# Designing a minibinder for a helical PE domain

The surface this binder covers is mostly helical and mostly greasy. Leucines, isoleucines and an alanine form its core, with a few charged and polar side chains among them and a loop running along one side. A good partner has to cover the greasy part and also answer the charges.

The target is a PE domain-containing protein from *Corynebacterium pyruviciproducens*, and the binder is an 86-residue helical minibinder. Every structure and every binding outcome here was computed, not measured in a laboratory.

Target sequence: MRIETGGAHRSLKRLRAELEALIEELHGSAPTVTSDMLGEGFASQAGIIVQQLHAIHEENIRRAEAFLEAVTRADEQVTQFERQDEEHSEVLAGVDGGGEA

Starting binder sequence: SLVRTIQQQFRLMALEVKAAGGSASPEMVEEMAEEVLAVIEIIKKNSSDPKAEVEELIESFEEFLRELGIDDETVERYKREFRAAA

Folding the sequences together gives this model.
């Protein structure tokens, strides 16, 4: 509803904006490090470093995208809750707990 | 770069903790600190300017902990640990 969900929407909007910016940065920051850039004397260690960097980067993207999906679902649930609020007085009972967040 | 990748990881984790309405668990902070130590090892062996990259990484970790509300005493403890490893 108007007052009690306004803080949740603002928090989710801010979080979505931060996440979208981060995801854009991640896609633009794909690792381009090769063994030549790390020196020839460290060929096997260079391979490990490149794998670790790539793995961390991919994990960052995976987690960020999953997180954005979760935030989007949370926003959808808040919207559904608002629509049901006009139909069910039980929705009002949960509002005091939400005010803290 | 390595430092940029880790900085992005810190931002993501801080957003996750803030969204959950909680504080960072000691286990999460320890896991990130272990990762920082591993990256410091890589910087020492492969960077043309290790001091600058390590300092940037330490500053990024400090910002990460501050965003999570971690006390200054704990932040300083990790910074000392990282500098000792560098």
């Amino acid at each position: 509803m108007r007052i009690e969900t306004g803080g949740a929407h603002r928090s989710l909007k801010r979080l979505r904006a931060e996440l979208e910016a981060l995801i854009e940065e991640l896609h633009g920051s794909a690792p381009t490090v090769t063994s030549d850039m790390l020196g020839e004397g460290f060929a096997s260690q260079a391979g490990i470093i490149v794998q670790q960097l790539h793995a961390i980067h991919e994990e960052n993207i995976r987690r960020a995208e999953a997180f954005l999906e979760a935030v989007t679902r949370a926003d959808e649930q808040v919207t559904q809750f608002e629509r049901q609020d006009e139909e069910h007085s039980e929705v009002l009972a949960g509002v005091d707990g939400g005010g803290e967040a | 770069s390595l430092v940029r990748t880790i900085q992005q990881q810190f931002r993501l984790m801080a957003l996750e903790v803030k969204a959950a309405g909680g504080s960072a668990s000691p286990e999460m902070v320890e896991e990130m600190a272990e990762e920082v130590l591993a990256v410091i090892e890589i910087i020492k062996k492969n960077s043309s300017d290790p001091k600058a990259e390590v300092e940037e990484l330490i500053e990024s970790f400090e910002e990460f902990l501050r965003e999570l509300g971690i006390d200054d005493e704990t932040v300083e403890r990790y910074k000392r640990e990282f500098r000792a490893a560098a």

In the starting design, the binder's first helix did most of the work. Its L12 sat on the target's L22, N60, R63 and A64, and its L15 covered the target's L15, E18 and L19. Two salt bridges framed this patch: binder R11 with target E25, and binder E16 with target R63. Nearer the start of the helix, T5 and I6 met target I56. The second helix added I42, resting on target I49.

Each candidate below was built from the working design, the best one so far. Its replacements were carried forward only if predicted binding improved.

## Q8L + E35L

This candidate replaced Q8 on the first helix and E35 on the second, both with leucine. It was more likely to bind, by the model, and became the working design. Q8 had touched target L22 and L26 and hydrogen-bonded to S29. L8 gave up that bond but covered L22, E25 and L26. E35 had only grazed target I56, while L35 rested firmly on it. Greasy side chains probably suit these greasy neighbors better, though the pair was tested together.

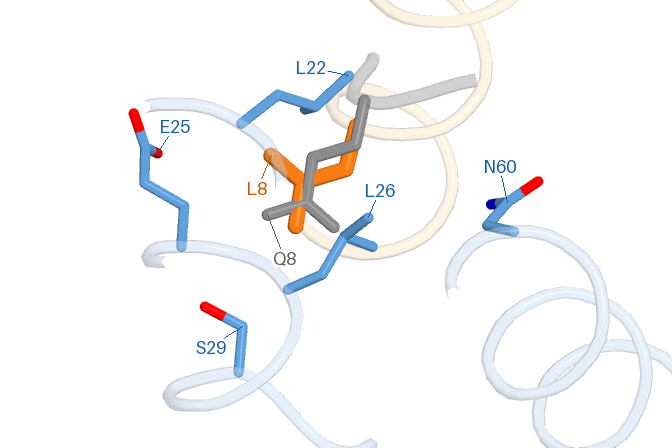
Q8L, with the old side chain in gray, the new one in orange and target residues L22, E25, L26, S29 and N60 in blue. Here and below, any dashes link polar atoms that lie close in one sampled model; some don't hold up in repeat predictions, and the text doesn't count them.

## T5W

Here the small, polar T5 on the first helix became tryptophan. Predicted binding improved, and W5 joined the working design. T5 had made only glancing contact with its surroundings. W5 lay against target A30, P31, I56 and H57 and hydrogen-bonded to H57. A large aromatic side chain that can also hydrogen-bond plausibly suits this mix of greasy and polar residues. This was a single replacement, so the gain belongs to it alone.

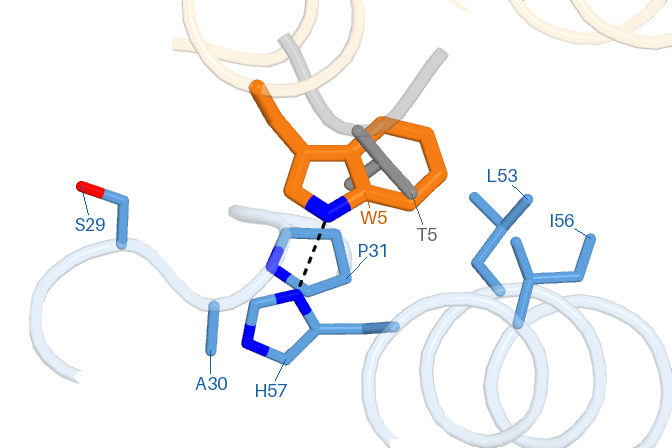
T5W beside target residues S29, A30, P31, L53, I56 and H57.

## L8F + R11A

Two first-helix neighbors changed: L8 to phenylalanine and R11 to alanine. The candidate was much less likely to bind, by the model, so the working design stood. F8 kept target L22 and E25 but traded L26 for S29. A11 still touched L22 but could no longer form the salt bridge with E25. Losing that charge pair is a likely part of the cost, but the bulkier ring may share the blame.

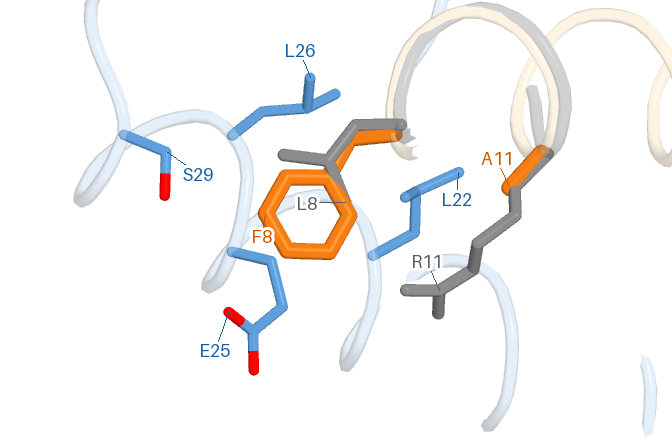
L8F and R11A near target residues L22, E25, L26 and S29.

## S1L + L12Y

S1, in the loop at the binder's start, became leucine, and L12 in the middle of the first helix became tyrosine. Predicted binding was greatly reduced, and neither was kept. Position 1 only grazed target T32 before and after. Y12 let go of L22 and N60, touching L19, R63 and A64 instead. Tyrosine is larger and more polar than leucine, which may fit this greasy center poorly.

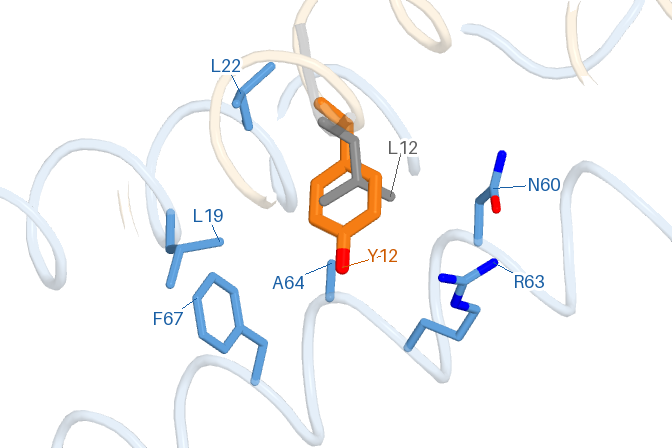
L12Y among target residues L19, L22, N60, R63, A64 and F67.

## L12E

This time L12 alone was replaced, with glutamate. The model expected this to hurt binding badly, and L12 stayed. E12 still touched target L22 and A64 but lost N60. The likely problem is a negative charge placed among greasy side chains, where leucine had been at home. With no second replacement, the loss can be assigned to this position.

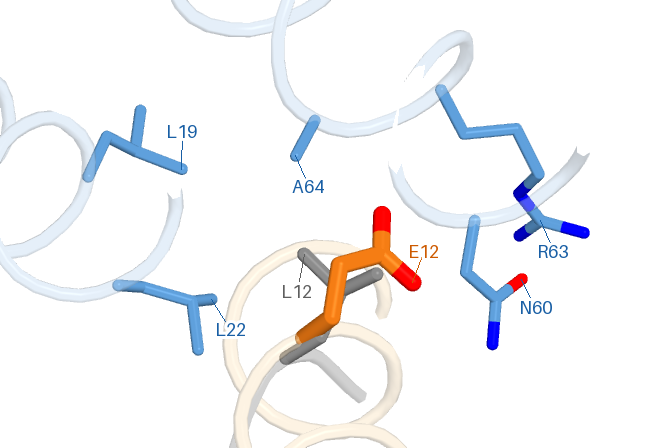
L12E among target residues L19, L22, N60, R63 and A64.

## E16I + A19R

Farther along the first helix, E16 became isoleucine and A19 became arginine. This candidate was far less likely to bind, by the model, and was dropped. E16 had paired with target R63 and touched F67; I16 kept only F67. R19 gained a salt bridge with target E18 and reached target L15 as well as F67. That new charge pair did not rescue the candidate, perhaps because the one with R63 was gone.

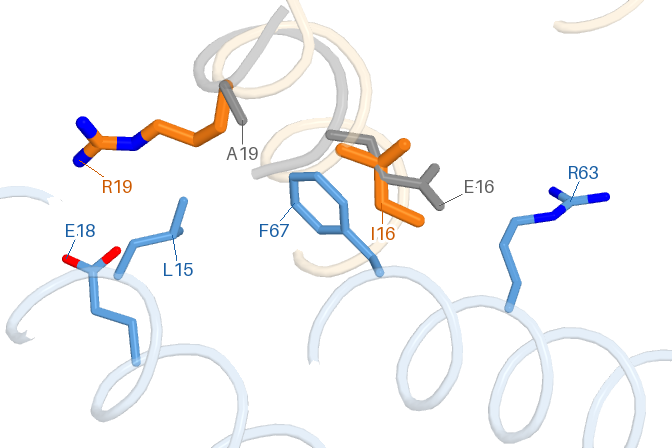
E16I and A19R near target residues L15, E18, R63 and F67.

## E16D + N46W

E16 was shortened to aspartate, and N46 on the second helix became tryptophan. Predicted binding was reduced, so both original residues stayed. D16 kept the salt bridge with target R63 and the contact with F67. N46 had touched target M37 and hydrogen-bonded to its backbone; W46 covered D36, M37, E40 and A46 without that bond. Broader contact may not repay a lost hydrogen bond here, but the two replacements cannot be separated.

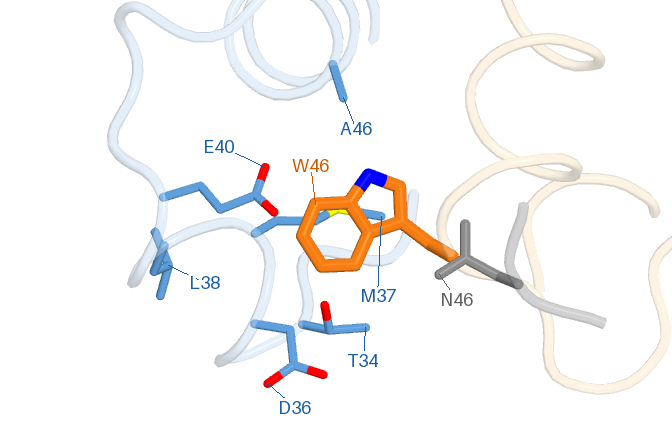
N46W near target residues T34, D36, M37, L38, E40 and A46.

## L2E + E30A

L2, near the start of the first helix, became glutamate, and E30 on the second became alanine. Predicted binding was essentially unchanged, so the working design was kept. L2 had rested on target P31. E2 touched P31, T32 and V33 and hydrogen-bonded to T32 and to the backbones of T32 and V33. Position 30 had no steady contact either way. The new polar contacts may simply have balanced the loss of a greasy side chain.

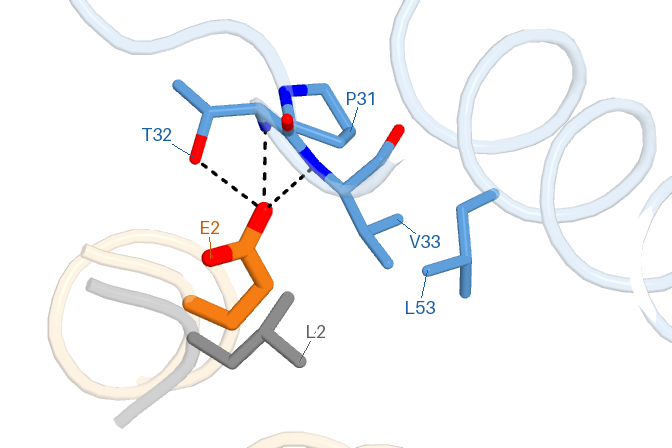
L2E near target residues P31, T32, V33 and L53.

## L12Y + L15N

Tyrosine returned at position 12, now with L15 changed to asparagine. The candidate was much less likely to bind, by the model, and was set aside. Before the change, L12 covered target L22, N60 and A64, and L15 covered E18 and L19. The model could not place the new complex reliably, so there are no new contacts to compare. Adding polarity at two greasy positions is a plausible cause.

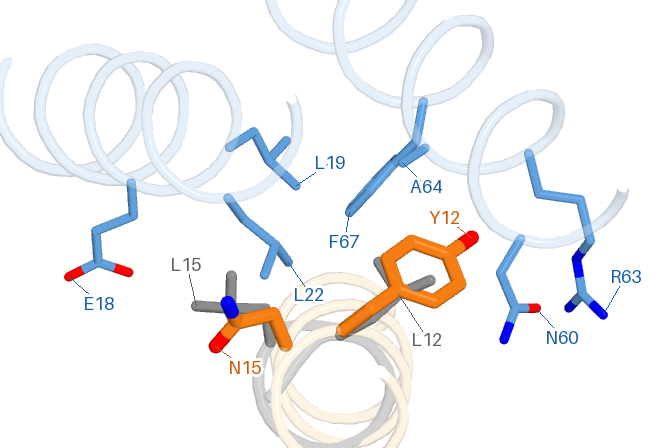
L12Y and L15N with target residues E18, L19, L22, N60, R63, A64 and F67.

## L15A + L35F

L15 was cut back to alanine, and L35 on the second helix became phenylalanine. Predicted binding fell sharply, and both leucines remained. L15 had covered target E18 and L19, while L35 had only brushed L53 and I56. Again, the predicted complex was too uncertain to read contacts from. Alanine offers much less greasy surface than leucine, which may matter, but the larger ring at 35 could also have contributed.

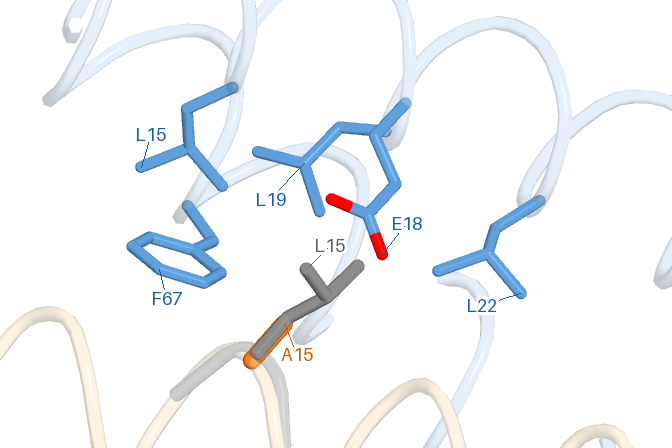
L15A with target residues L15, E18, L19, L22 and F67.

## W5T + N46S

This candidate returned position 5 to threonine and changed N46 to serine. It was less likely to bind, by the model, so W5 and N46 stayed. T5 kept only target H57, losing A30, P31, I56 and the hydrogen bond. S46 merely grazed L38, giving up M37 and the bond to its backbone. Both smaller side chains covered less of the target, and either loss could explain the result.

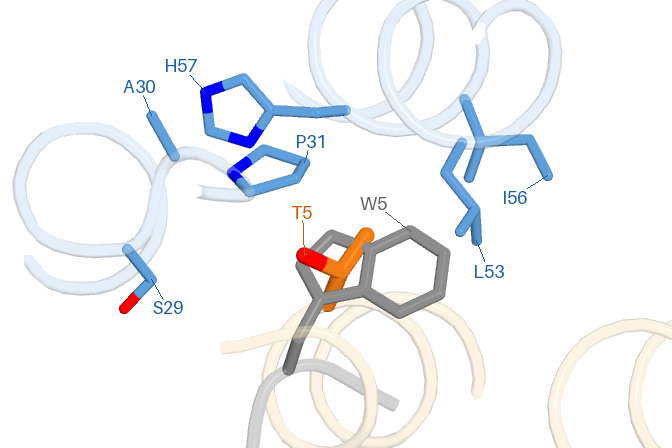
W5T near target residues S29, A30, P31, L53, I56 and H57.

## M28Q + A38V

Two second-helix residues changed: M28 to glutamine and A38 to valine. Predicted binding improved, and both entered the working design. Neither original residue had a steady contact with the target. Q28 made none either, and V38 only grazed I49. The contacts therefore do not explain the gain, nor show which replacement mattered.

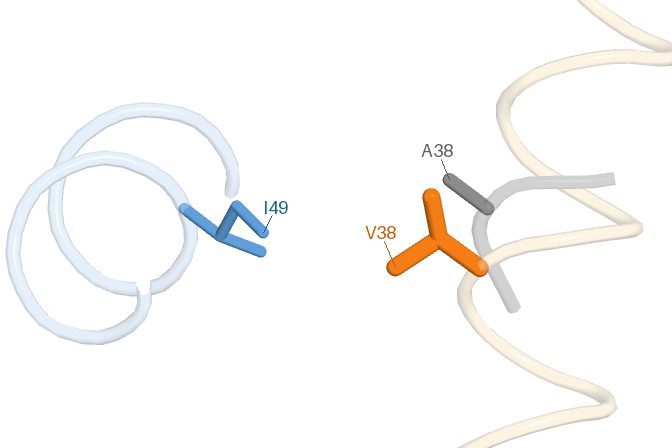
A38V near target residue I49.

## L2A + K45L

L2 was trimmed to alanine, and K45 on the second helix became leucine. The model expected this to hurt binding badly, and neither was kept. A2 lost the contact with target P31, while L45 still rested on L38, as K45 had. Alanine is probably too small to cover P31, though the lost positive charge at 45 may also count.

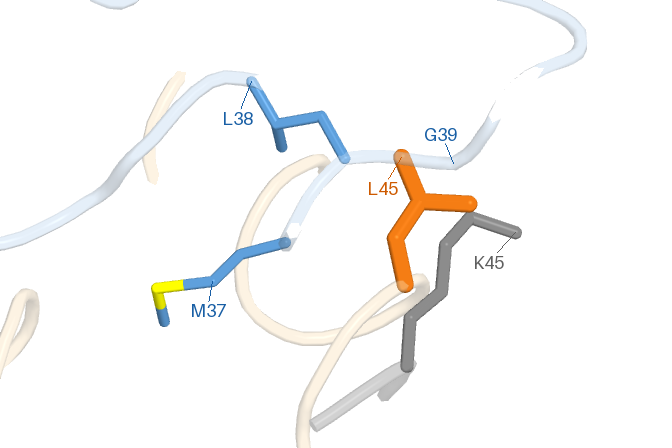
K45L near target residues M37, L38 and G39.

## E31L + L68I

E31 on the second helix became leucine, and L68 on the third became isoleucine. Predicted binding was about the same, so the working design did not change. Neither position had a steady target contact before or after, which fits the flat result.

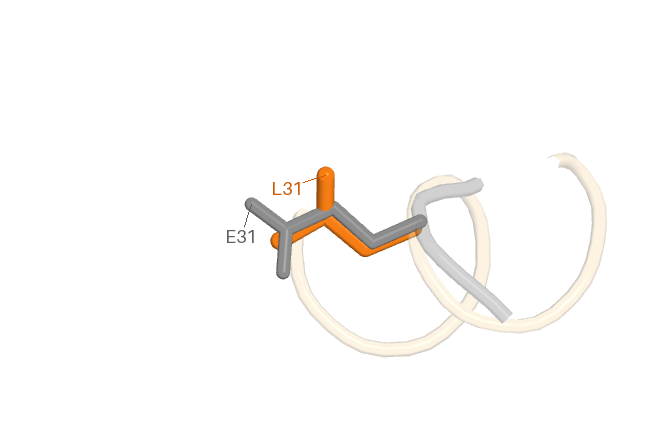
E31L, with no target residue close enough to be drawn.

## W5T + I70V

Threonine came back at position 5, this time with I70, in a loop, changed to valine. This candidate was far less likely to bind, by the model, and W5 stayed. W5 had covered target P31, L53, I56 and H57 and hydrogen-bonded to H57. T5 kept none of that, making only a backbone hydrogen bond to S29. Position 70 had no steady contact either way, so the lost aromatic surface is the likelier cause.

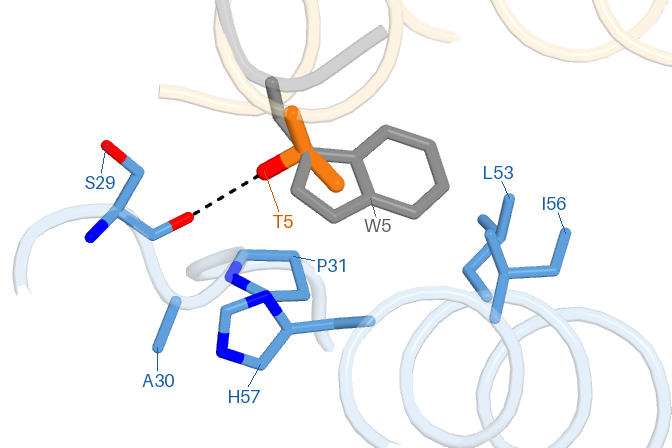
W5T near target residues S29, A30, P31, L53, I56 and H57, in the working design that includes M28Q and A38V.

## L8Q + F82L

Glutamine returned at position 8, and F82 on the fourth helix became leucine. Predicted binding was reduced, so L8 and F82 were retained. Q8 still touched target L22, E25 and L26 and regained the hydrogen bond to S29. That bond apparently did not make up for a less greasy side chain. Position 82 had no steady target contact, but a larger change there could still affect the binder itself.

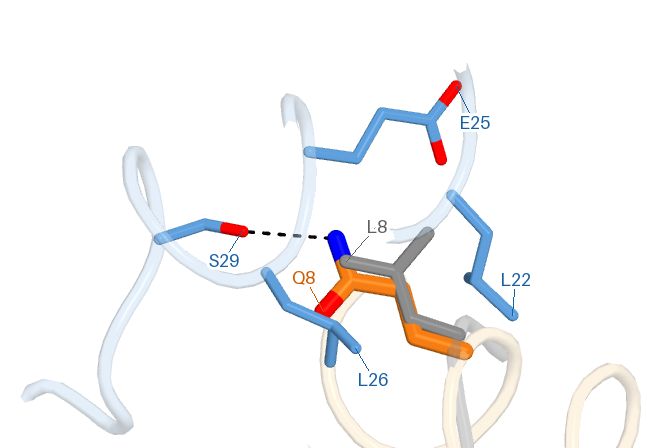
L8Q near target residues L22, E25, L26 and S29.

## E31L + I42L

E31L appeared again, now with I42 on the second helix changed to leucine. The candidate was less likely to bind, by the model, and was not adopted. L42 kept target L38 and added V33, so the contacts do not explain the drop. Position 31 still touched nothing, and E31L had made no difference alongside L68I, so suspicion falls on I42L without proof.

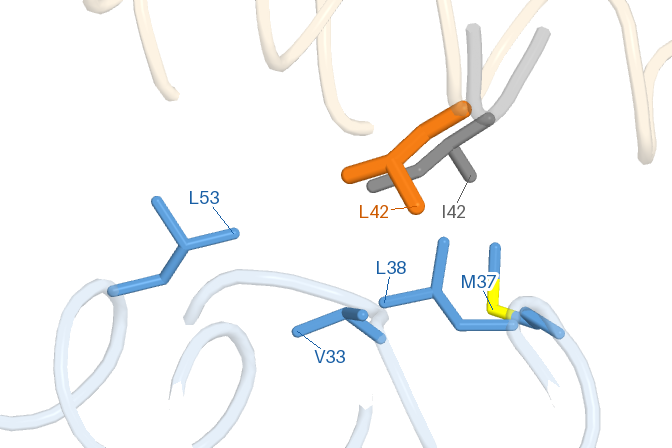
I42L near target residues V33, M37, L38 and L53.

## Q9E + R11M

On the first helix, Q9 became glutamate and R11 became methionine. Predicted binding was reduced, and both originals stayed. Q9 had hydrogen-bonded to target N60; E9 touched N60 without that bond. R11 had touched L22 and paired with E25, and M11 made no steady contact at all. An uncharged side chain cannot replace that salt bridge, which probably explains part of the loss.

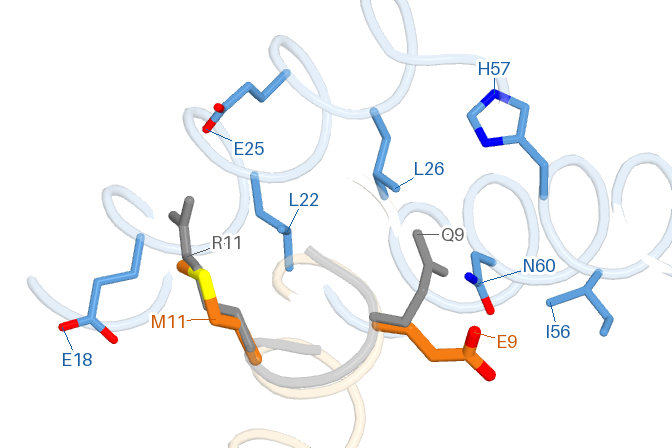
Q9E and R11M near target residues E18, L22, E25, L26, I56, H57 and N60.

## The best design

The overall best was the M28Q + A38V candidate, which also carried Q8L, E35L and T5W. By the model, it is far more likely to bind than the starting design.

Final binder sequence: SLVRWIQLQFRLMALEVKAAGGSASPEQVEEMAELVLVVIEIIKKNSSDPKAEVEELIESFEEFLRELGIDDETVERYKREFRAAA

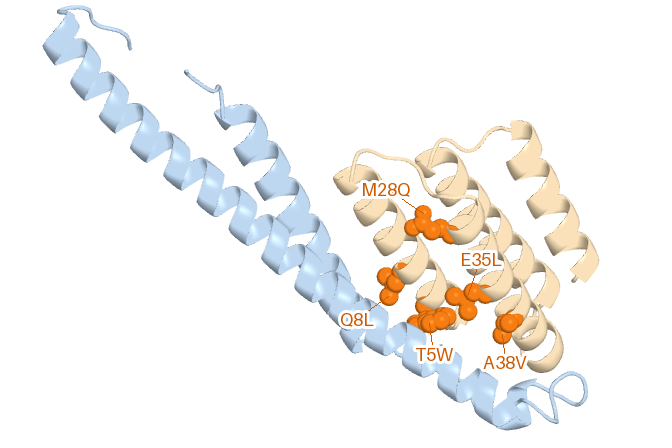
The whole final complex, with the target in pale blue, the binder in pale orange and the side chains that differ from the start as orange spheres.

## What this target wants from a binder

The predictions favor a first helix with a greasy center. Position 12 is the clearest case: leucine covers target L22, N60 and A64, and glutamate alone was costly. Tyrosine also fared badly, though always with a partner. Leucine looks best at position 8 too, where neither phenylalanine nor glutamine held up in paired changes. At position 15, leucine is the safer choice, since asparagine and alanine both appeared in candidates that did much worse.

Position 5 wants a large aromatic side chain against target P31, I56 and H57. Tryptophan helped on its own, and both candidates that returned to threonine lost ground.

Charges should match at the edges. The predictions favor arginine at position 11, facing target E25, and an acidic residue at position 16, facing target R63. Both lessons rest on paired changes, and keeping the second salt bridge with aspartate did not save its candidate.

Position 2 is more forgiving: glutamate with E30A cost nothing, while alanine with K45L did badly. On the second helix, leucine at 35, isoleucine at 42 and asparagine at 46 are the supported choices, with less certainty about each one's share.

What to avoid is charge or extra polarity in the greasy center, small side chains where broad cover is needed, and the loss of a matched charge. More contacts, or one new hydrogen bond, did not reliably improve predicted binding.